# Reading an antibody interface on a Paenibacillus DUF4265 protein

A phenylalanine followed by two glycines marks one loop of the target, a DUF4265 domain-containing protein from Paenibacillus. It offers a binder an aromatic ring right beside accessible backbone.

Target sequence: MPEFMEFQLCFDEAGREIEILDVTRIGENEYRIEETPVFRPDLSLGDIIKVKEERGVYYYVETVRKSDYVKMVRLLSREAAQSPVLASFRKQVLKCGGKWETVFGGVLIIHVPKVAEQSLKAELDKITRAYGI

Starting antibody Fv: VH: QVQLVQSGAEVKKPGSSVKVSCKASGYTFTDPLSHWVRQAPGQGLEWIGVIFTQYDLTAYNQKFKGRATITADKSTSTAYMELSSLRSEDTAVYYCARGLLYESKNPADLAVWGQGTLVTVSS VL: QIQLTQSPSSLSASVGDRVTITCSASSSVNYMYWYQQKPGKAPKAWIYKTSNLESGVPSRFSGSGSGTDYTLTISSLQPEDFATYYCQQADYPPYTFGGGTKVEIK

Here is the predicted structure of the unmutated complex.
């Protein structure tokens, strides 16, 4: 049964590289990543991973399936982030079957199907250029 | 313990460039970001820019855009800041800094700082 | 860009005094970050996310505030606290610093 949850994901054997992530349980020891990890750039929102659990910490084992999303990342000024045109763009991303996330310090991550990449990239570039980013 | 070790002091002429290095040691994780900050003699802290290696993204204070270039080499855990077209007002101590918090994804949680690199620009 | 104004720019105080440093942002921010710097040394992270003390920071330090107005307070100043303190915002780039507050011996 799919179950949205938050867990502590460890990426190293020593238990030092732990990141708290939103995930969806797909099956036993299999989870879909619901937010882009900071410490593992090879992993993305939408990837399905296998883990092993020890005392409430989940250890990364392998990626079972990569997401079909193409990722675009921008750093936004306050004015751009709060603009009506960006709010409309985020809605357009959702309508195209994509997702978006804000991470920290003004970082926006956009996940889109390949077919929508070029048109949405052009729109995003227009917005960021208009706000001097 | 995590340490950031910077390259040594430099004396430069106006119009030239300087490239400062910042090597991280003491951890085995991928090095996701490095900030650069400078401090002119007797002055406050000034943010230059950052590299988010996890996103292949750099950002600069507009004051330095066109002159500053921040890069990283993940294989050596080393970040670099290059400042071109140097002027006497670029004389400062240049610091690298970054965060260590597993729960924090905030770029301003700069828990570790390098020792600083004095760059002197004079004719 | 978001400007941070620290007040006062400097102060003189005696050991045992209560010290309050303010940081005012030109626009609302979610959190404030504080750094301590001693002469000839790199800054040290001191307070993160407004009120959380970094590891090793004495409990006499506290941080508070929201919106545009933030404070760092030292309840009973000690000899090792004489330094310059900087605030910083990280909501949006450039991740600006305040101008600093130098705390000196009276």
């Amino acid at each position: 049964m799919p179950e949205f949850m938050e867990f502590q994901l460890c990426f190293d054997e020593a238990g030092r590289e732990i990141e708290i992530l939103d995930v969806t349980r797909i099956g036993e020891n299999e989870y879909r990543i619901e937010e882009t990890p900071v410490f593992r750039p090879d992993l993305s929102l939408g990837d399905i991973i296998k883990v092993k659990e020890e005392r409430g910490v989940y250890y990364y084992v392998e990626t079972v399936r990569k997401s079909d999303y193409v990722k675009m990342v921008r750093l936004l000024s306050r004015e751009a982030a709060q603009s009506p045109v960006l709010a409309s763009f985020r809605k357009q991303v959702l309508k195209c079957g994509g997702k978006w996330e804000t991470v920290f310090g003004g970082v926006l991550i956009i996940h889109v199907p390949k077919v929508a990449e070029q048109s949405l990239k052009a729109e995003l570039d227009k917005i960021t250029r208009a706000y001097g980013i | 313990q995590v340490q950031l070790v910077q390259s040594g002091a430099e004396v430069k002429k106006p119009g030239s460039s300087v490239k400062v290095s910042c090597k991280a040691s003491g951890y085995t994780f991928t090095d996701p970001l490095s900030h650069w900050v400078r401090q002119a003699p007797g002055q406050g802290l000034e943010w230059i820019g950052v590299i988010f290696t996890q996103y292949d993204l750099t950002a600069y204070n507009q004051k330095f855009k066109g002159r500053a270039t921040i890069t990283a080499d993940k294989s050596t855990s080393t970040a670099y800041m290059e400042l071109s077209s140097l002027r006497s007002e670029d004389t400062a101590v240049y610091y690298c800094a970054r965060g260590l918090l597993y729960e924090s994804k905030n770029p301003a949680d700069l828990a570790v700082w390098g020792q600083g690199t004095l760059v002197t620009v004079s004719s | 860009q978001i400007q941070l104004t620290q007040s006062p720019s400097s102060l003189s105080a005696s050991v045992g005094d209560r010290v309050t440093i303010t940081c005012s942002a030109s626009s609302s921010v979610n959190y404030m970050y504080w750094y301590q710097q001693k002469p000839g040394k790199a800054p040290k992270a001191w307070i993160y996310k407004t009120s959380n003390l970094e590891s090793g920071v004495p409990s006499r330090f506290s941080g508070s505030g929201s919106g545009t107005d933030y404070t760092l307070t030292i309840s009973s100043l000690q000899p090792e606290d004489f330094a310059t303190y900087y605030c910083q915002q990280a909501d949006y780039p450039p991740y600006t610093f305040g101008g600093g507050t130098k705390v000196e011996i009276k």

The structures and binding effects described here, however plausible, are computed rather than measured. Antibody residues carry H: for the heavy chain or L: for the light chain, and target residues have no prefix. Numbering is sequential along each chain. Each design is compared with the parent sequence, the best one so far.

## 1. H:Tyr55Ile and L:Asp91Tyr

What happens when H:Tyr55Ile removes a ring from CDR-H2 and L:Asp91Tyr adds one to CDR-L3?

Prediction: The pair is expected to reduce affinity greatly. In the parent sequence, H:Tyr55 rests on Thr36, Val73 and Ile109, while L:Asp91 makes a backbone hydrogen bond with Gly106. The variant has no reliable pose, and neither substitution can be blamed alone.

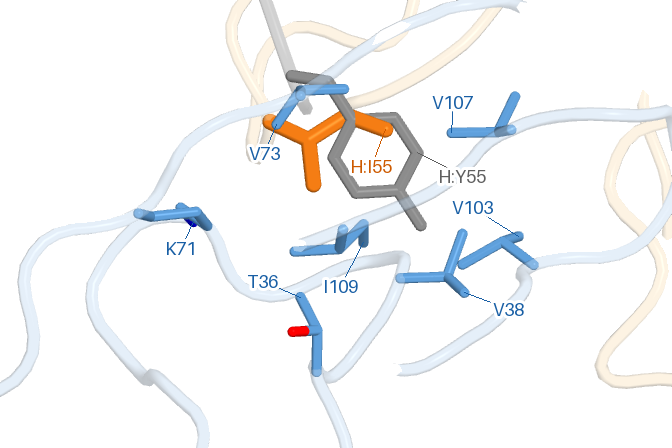
H:Tyr55Ile near Thr36, Val73 and Ile109, with the old side chain gray, the new one orange and target residues blue. These views use one predicted model apiece and draw its polar contacts as dashes; a bond that most other predictions lack is treated as absent in the text.

## 2. H:Leu33Ile

Does moving a side-chain branch in CDR-H1, with H:Leu33Ile, matter?

Prediction: Computed affinity is essentially unchanged. Leucine has no steady target contact, whereas isoleucine reaches Phe104, apparently to little benefit. The parent sequence stays.

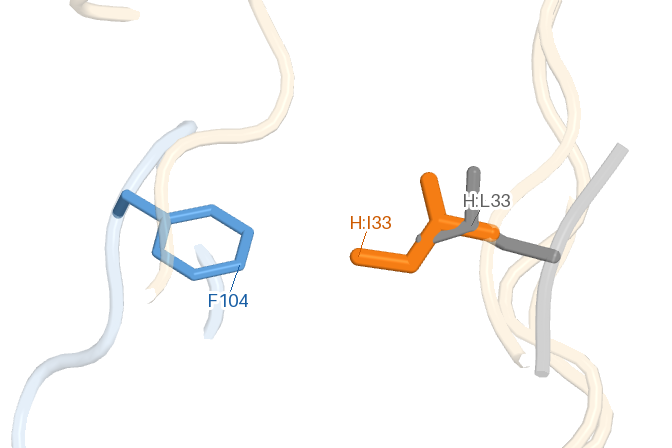
H:Leu33Ile beside Phe104.

## 3. H:Thr30Leu and H:Tyr55Met

How do two nonpolar replacements fare, H:Thr30Leu in CDR-H1 and H:Tyr55Met?

Prediction: The design scores level with the parent sequence and is not kept. Leucine packs against Phe39, which threonine only grazes. Methionine keeps Val73 and Ile109 but loses Thr36, and nearby H:Phe52 and H:Leu57 gain contacts. A flexible hydrophobic chain may cover part of the ring's job.

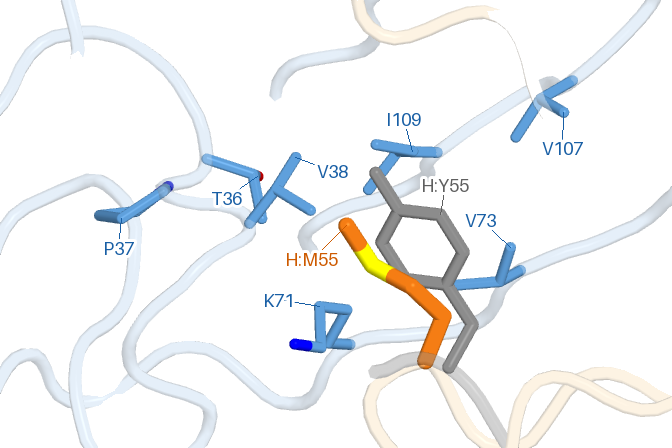
H:Tyr55Met near Thr36, Val73 and Ile109.

## 4. H:Tyr55Met and L:Asp91Tyr

What if H:Tyr55Met comes with L:Asp91Tyr instead?

Prediction: This combination is predicted to weaken binding. Methionine now only brushes the patch around Val73, although L:Tyr91 preserves the backbone bond to Gly106. Comparison with design 3 casts suspicion on L:Asp91Tyr, but H:Thr30Leu is also absent here.

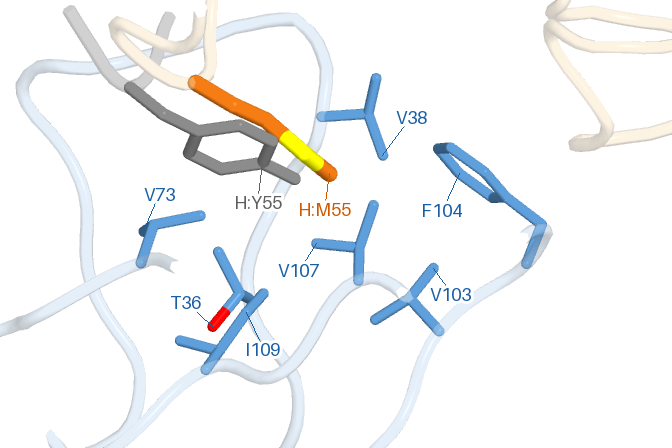
H:Tyr55Met near Val38, Val73, Val107 and Ile109.

## 5. H:Tyr55Lys and L:Tyr92Asn

What follows from replacing two tyrosines through H:Tyr55Lys and, in CDR-L3, L:Tyr92Asn?

Prediction: The change is computed to be strongly unfavorable. In the parent sequence, L:Tyr92 lies against Ser77, Arg78, Ala81 and Gly106, and H:Tyr55 covers the Val73 patch. No dependable pose emerges, plausibly because both packing surfaces are removed together.

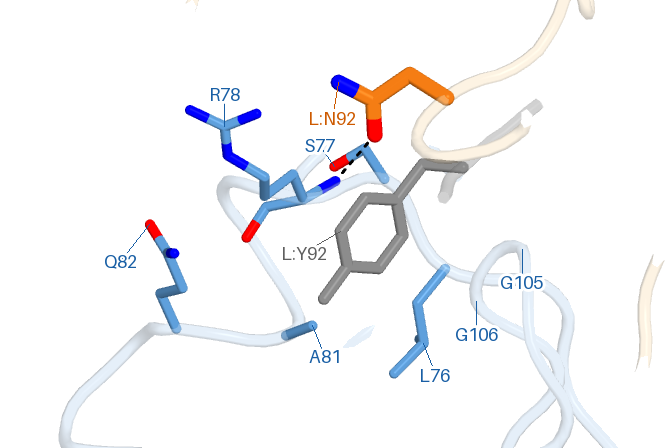
L:Tyr92Asn near Ser77, Arg78, Ala81 and Gly106.

## 6. L:Tyr92Glu

What does a negative charge, L:Tyr92Glu, do by itself?

Prediction: It is expected to hurt binding badly. Glutamate could in principle pair with Arg78, yet the antibody can no longer be placed with confidence. This single substitution suggests that the site needs tyrosine's broad surface more than a complementary charge.

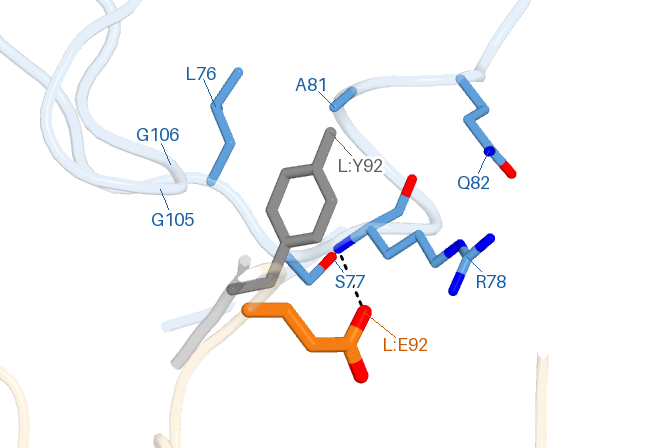
L:Tyr92Glu near Ser77, Arg78 and Ala81.

## 7. L:Ser28Gln

Does a longer polar side chain in CDR-L1, L:Ser28Gln, make a difference?

Prediction: Modelled binding stays about the same. Neither residue holds a steady target contact in this comparison, and serine remains.

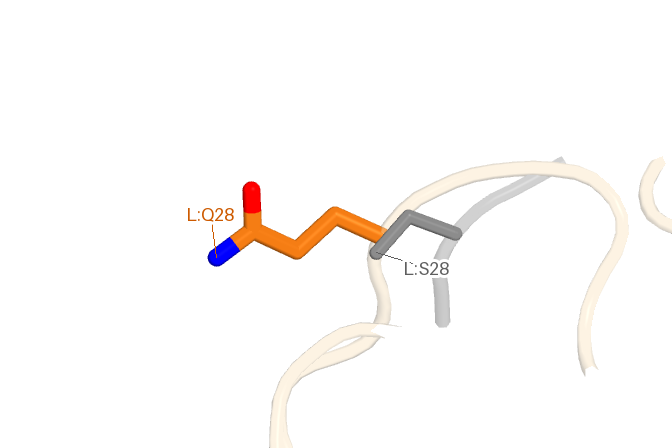
L:Ser28Gln, with no target residue close enough to draw.

## 8. H:Pro107Ile

How does CDR-H3 respond to H:Pro107Ile?

Prediction: The substitution is expected to enhance affinity and enters the parent sequence. Proline sits against Phe104 and Gly105. Isoleucine packs against Gly105 and Val107 and forms a backbone hydrogen bond with Phe104. Unlike proline, it has an amide hydrogen to donate, which may explain the gain. Elsewhere, H:Leu57 reaches Arg74 and L:Pro93 reaches Ile133, while H:Tyr55 leaves Ile109.

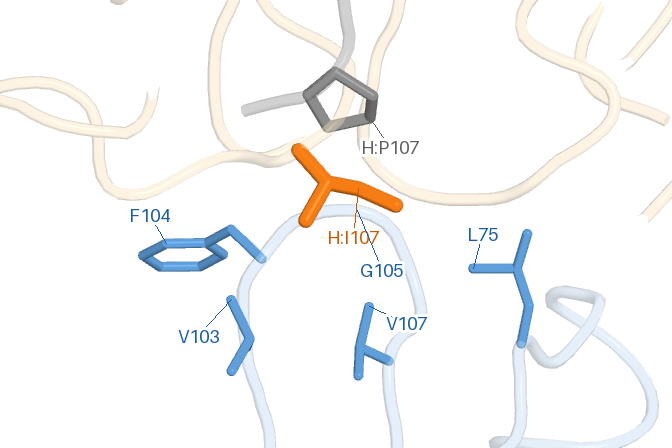
H:Pro107Ile beside Phe104, Gly105 and Val107.

## 9. H:Phe29Arg and H:Tyr55Phe

What is the net effect of H:Phe29Arg in CDR-H1 and H:Tyr55Phe?

Prediction: The pair is computed to be neutral and is set aside. H:Phe29 packs against Glu17, and arginine adds a salt bridge there, plus packing and a hydrogen bond to the backbone of Phe39. H:Phe55 keeps Val73 but lacks the hydroxyl for the bond that tyrosine now makes to Lys71. Gains and losses may cancel.

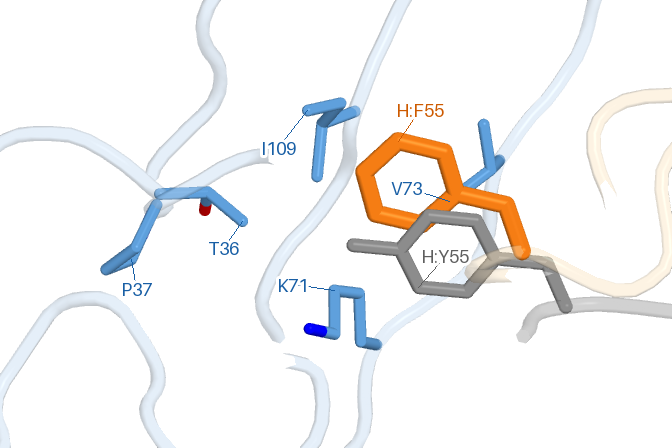
H:Tyr55Phe near Thr36, Lys71 and Val73.

## 10. H:Gln54Ser

What comes of shortening a CDR-H2 side chain with H:Gln54Ser?

Prediction: Serine is predicted to strengthen binding and is carried forward. Both residues touch Pro41, and H:Tyr102 gains contact with Ile20. The smaller residue may fit more easily, but the local contacts do not explain the result.

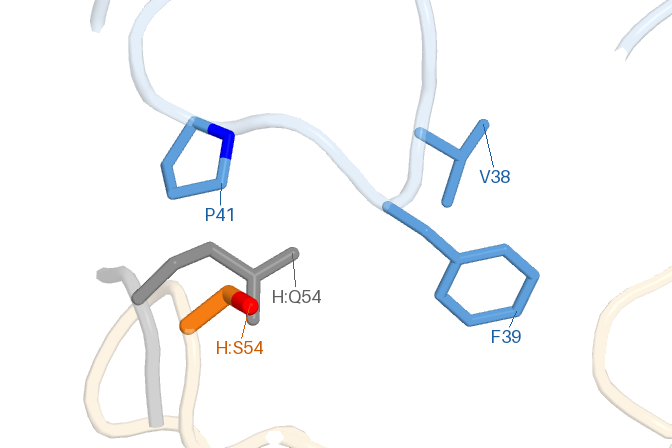
H:Gln54Ser near Val38, Phe39 and Pro41.

## 11. H:Tyr55Glu and H:Tyr102Phe

How does H:Tyr55Glu perform alongside H:Tyr102Phe in CDR-H3?

Prediction: The design scores far below the parent sequence. Glutamate forms a salt bridge with Lys71 and still touches Val73, but gives up Pro41. H:Phe102 keeps Ile18 and loses Ile20. The salt bridge may not repay the cost of placing a charge on a largely nonpolar patch, though either substitution could contribute.

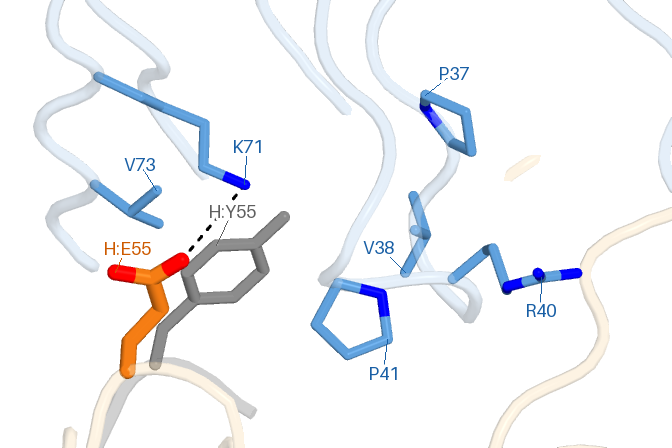
H:Tyr55Glu near Pro41, Lys71 and Val73.

## 12. H:Tyr102Arg and L:Met32Ile

What about H:Tyr102Arg together with L:Met32Ile in CDR-L1?

Prediction: Little change in affinity is expected, and the parent sequence stands. Arginine only skims Ile18 and Ile20, where tyrosine packs, and neither light-chain residue steadily contacts the target. The packing of H:Tyr102 therefore seems dispensable.

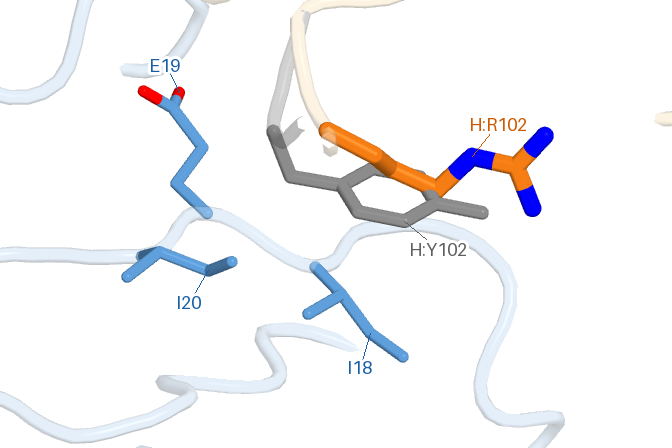
H:Tyr102Arg near Ile18, Glu19 and Ile20.

## 13. L:Tyr92Lys

How is a positive charge received in CDR-L3, with L:Tyr92Lys?

Prediction: Binding is predicted to weaken sharply. Lysine keeps Ser77 and forms a salt bridge with Glu79, but loses Arg78, Ala81 and Gly106. The pose shifts, bringing CDR-H1 onto Phe104 and taking H:Phe29 off Glu17. The tyrosine probably helps set the antibody's orientation.

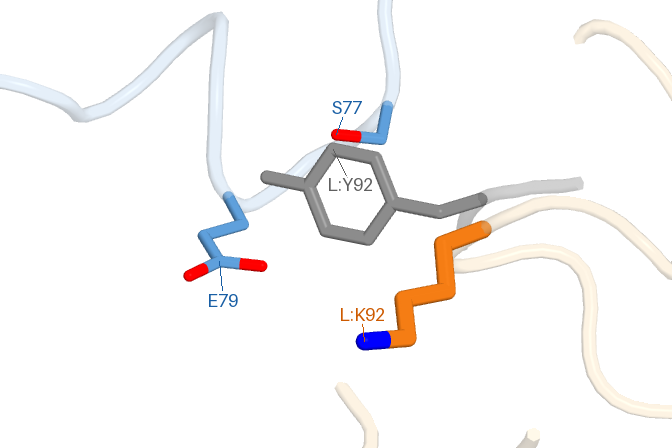
L:Tyr92Lys near Ser77 and Glu79, with the old binder laid onto the new pose.

## 14. H:Tyr55Ser

What happens when H:Tyr55Ser keeps a hydroxyl without the ring?

Prediction: This is expected to reduce affinity substantially. Tyrosine packs against Pro41, Lys71 and Val73 and hydrogen-bonds to Lys71, whereas serine makes no lasting contact. With this position changed alone, the result argues that reach and nonpolar bulk matter.

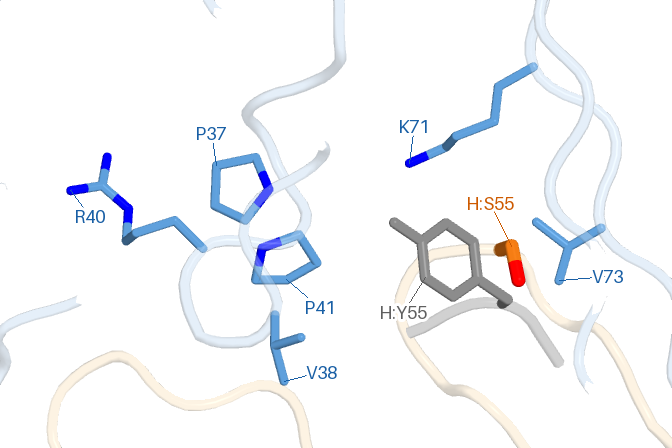
H:Tyr55Ser near Pro41, Lys71 and Val73.

## 15. H:Asp31Glu and H:Gly99Thr

Where do two modest enlargements lead, H:Asp31Glu in CDR-H1 and H:Gly99Thr in CDR-H3?

Prediction: Together they are computed to be favorable, and both join the parent sequence. Aspartate has no steady contact, but glutamate packs against Phe39, perhaps through its extra methylene. Threonine, like glycine, merely grazes that residue, and H:Ala59 gains Ile133. Neither substitution can claim the credit alone.

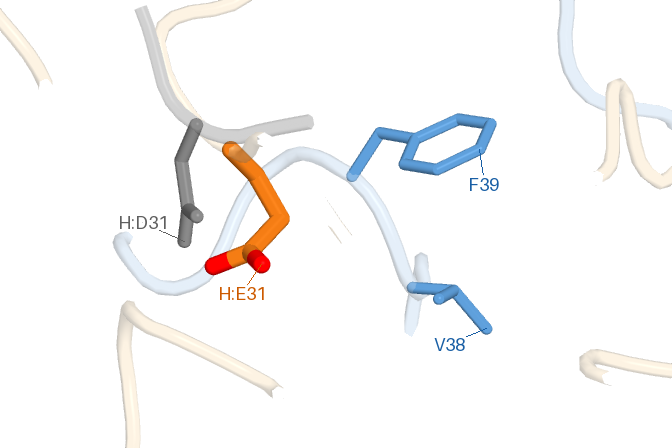
H:Asp31Glu beside Val38 and Phe39.

## 16. H:Phe29Tyr and H:Asn106Gly

What results from adding a hydroxyl with H:Phe29Tyr while H:Asn106Gly removes a CDR-H3 side chain?

Prediction: The pair scores below the parent sequence. H:Tyr29 still packs against Glu17 but loses the backbone hydrogen bond to it and the contact with Phe39. H:Glu31 also leaves Phe39. Glycine scarcely reaches Phe104, where asparagine packs, so loosening at either target ring could be responsible.

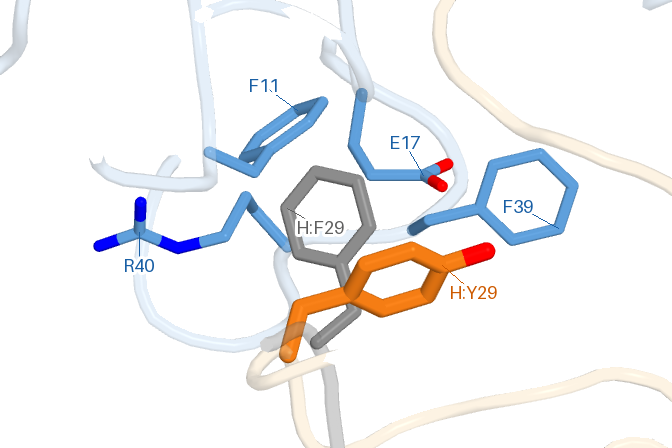
H:Phe29Tyr near Phe11, Glu17 and Phe39.

## 17. H:Asn106Leu

How does a nonpolar residue of similar size compare, in H:Asn106Leu?

Prediction: Leucine is expected to hurt binding, so asparagine stays. It makes only glancing contact with Val103 and Phe104. Neighboring H:Ile107 loses its backbone bond to Phe104 and its packing against Gly105, and new contacts in CDR-H1 and CDR-H2 apparently do not compensate. Asparagine may support the loop shape that this bond requires.

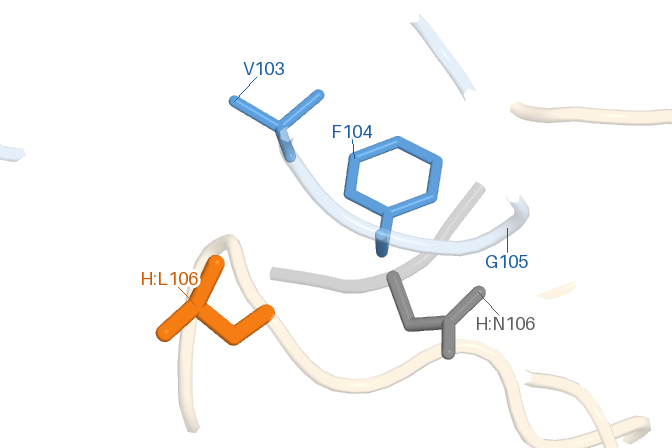
H:Asn106Leu beside Val103, Phe104 and Gly105.

## What this target wants

The best design of the series carries H:Asp31Glu, H:Gln54Ser, H:Gly99Thr and H:Pro107Ile. It scores far above the start, and its interface is confidently predicted.

Final sequence: VH: QVQLVQSGAEVKKPGSSVKVSCKASGYTFTEPLSHWVRQAPGQGLEWIGVIFTSYDLTAYNQKFKGRATITADKSTSTAYMELSSLRSEDTAVYYCARTLLYESKNIADLAVWGQGTLVTVSS VL: QIQLTQSPSSLSASVGDRVTITCSASSSVNYMYWYQQKPGKAPKAWIYKTSNLESGVPSRFSGSGSGTDYTLTISSLQPEDFATYYCQQADYPPYTFGGGTKVEIK

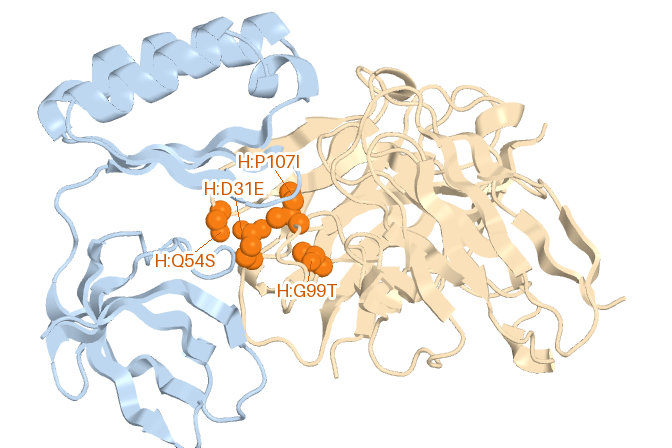
The final complex, with the target pale blue, the binder pale orange and side chains that differ from the start as orange spheres.

The predictions favor two tyrosine anchors: L:Tyr92 against Ser77, Arg78 and Ala81, and H:Tyr55 across Pro41, Lys71 and Val73. The heavy-chain position appears to need nonpolar bulk and reach, with phenylalanine or methionine tolerated in some combinations.

Along the target's Phe104–Gly106 loop, they favor hydrogen bonds to the backbone from H:Ile107, L:Asp91 and L:Tyr95, with H:Asn106 retained beside Phe104. Near Phe39 and Pro41, they favor the small H:Ser54 and the pairing of H:Glu31 with H:Thr99.

They disfavor either charge in place of L:Tyr92, serine in place of H:Tyr55 and leucine in place of H:Asn106. Charged replacements for H:Tyr55 and tyrosine in place of L:Asp91 also look unfavorable, though they appear only in pairs. At both anchors, designs that trade the ring for a salt bridge are predicted to bind much more weakly.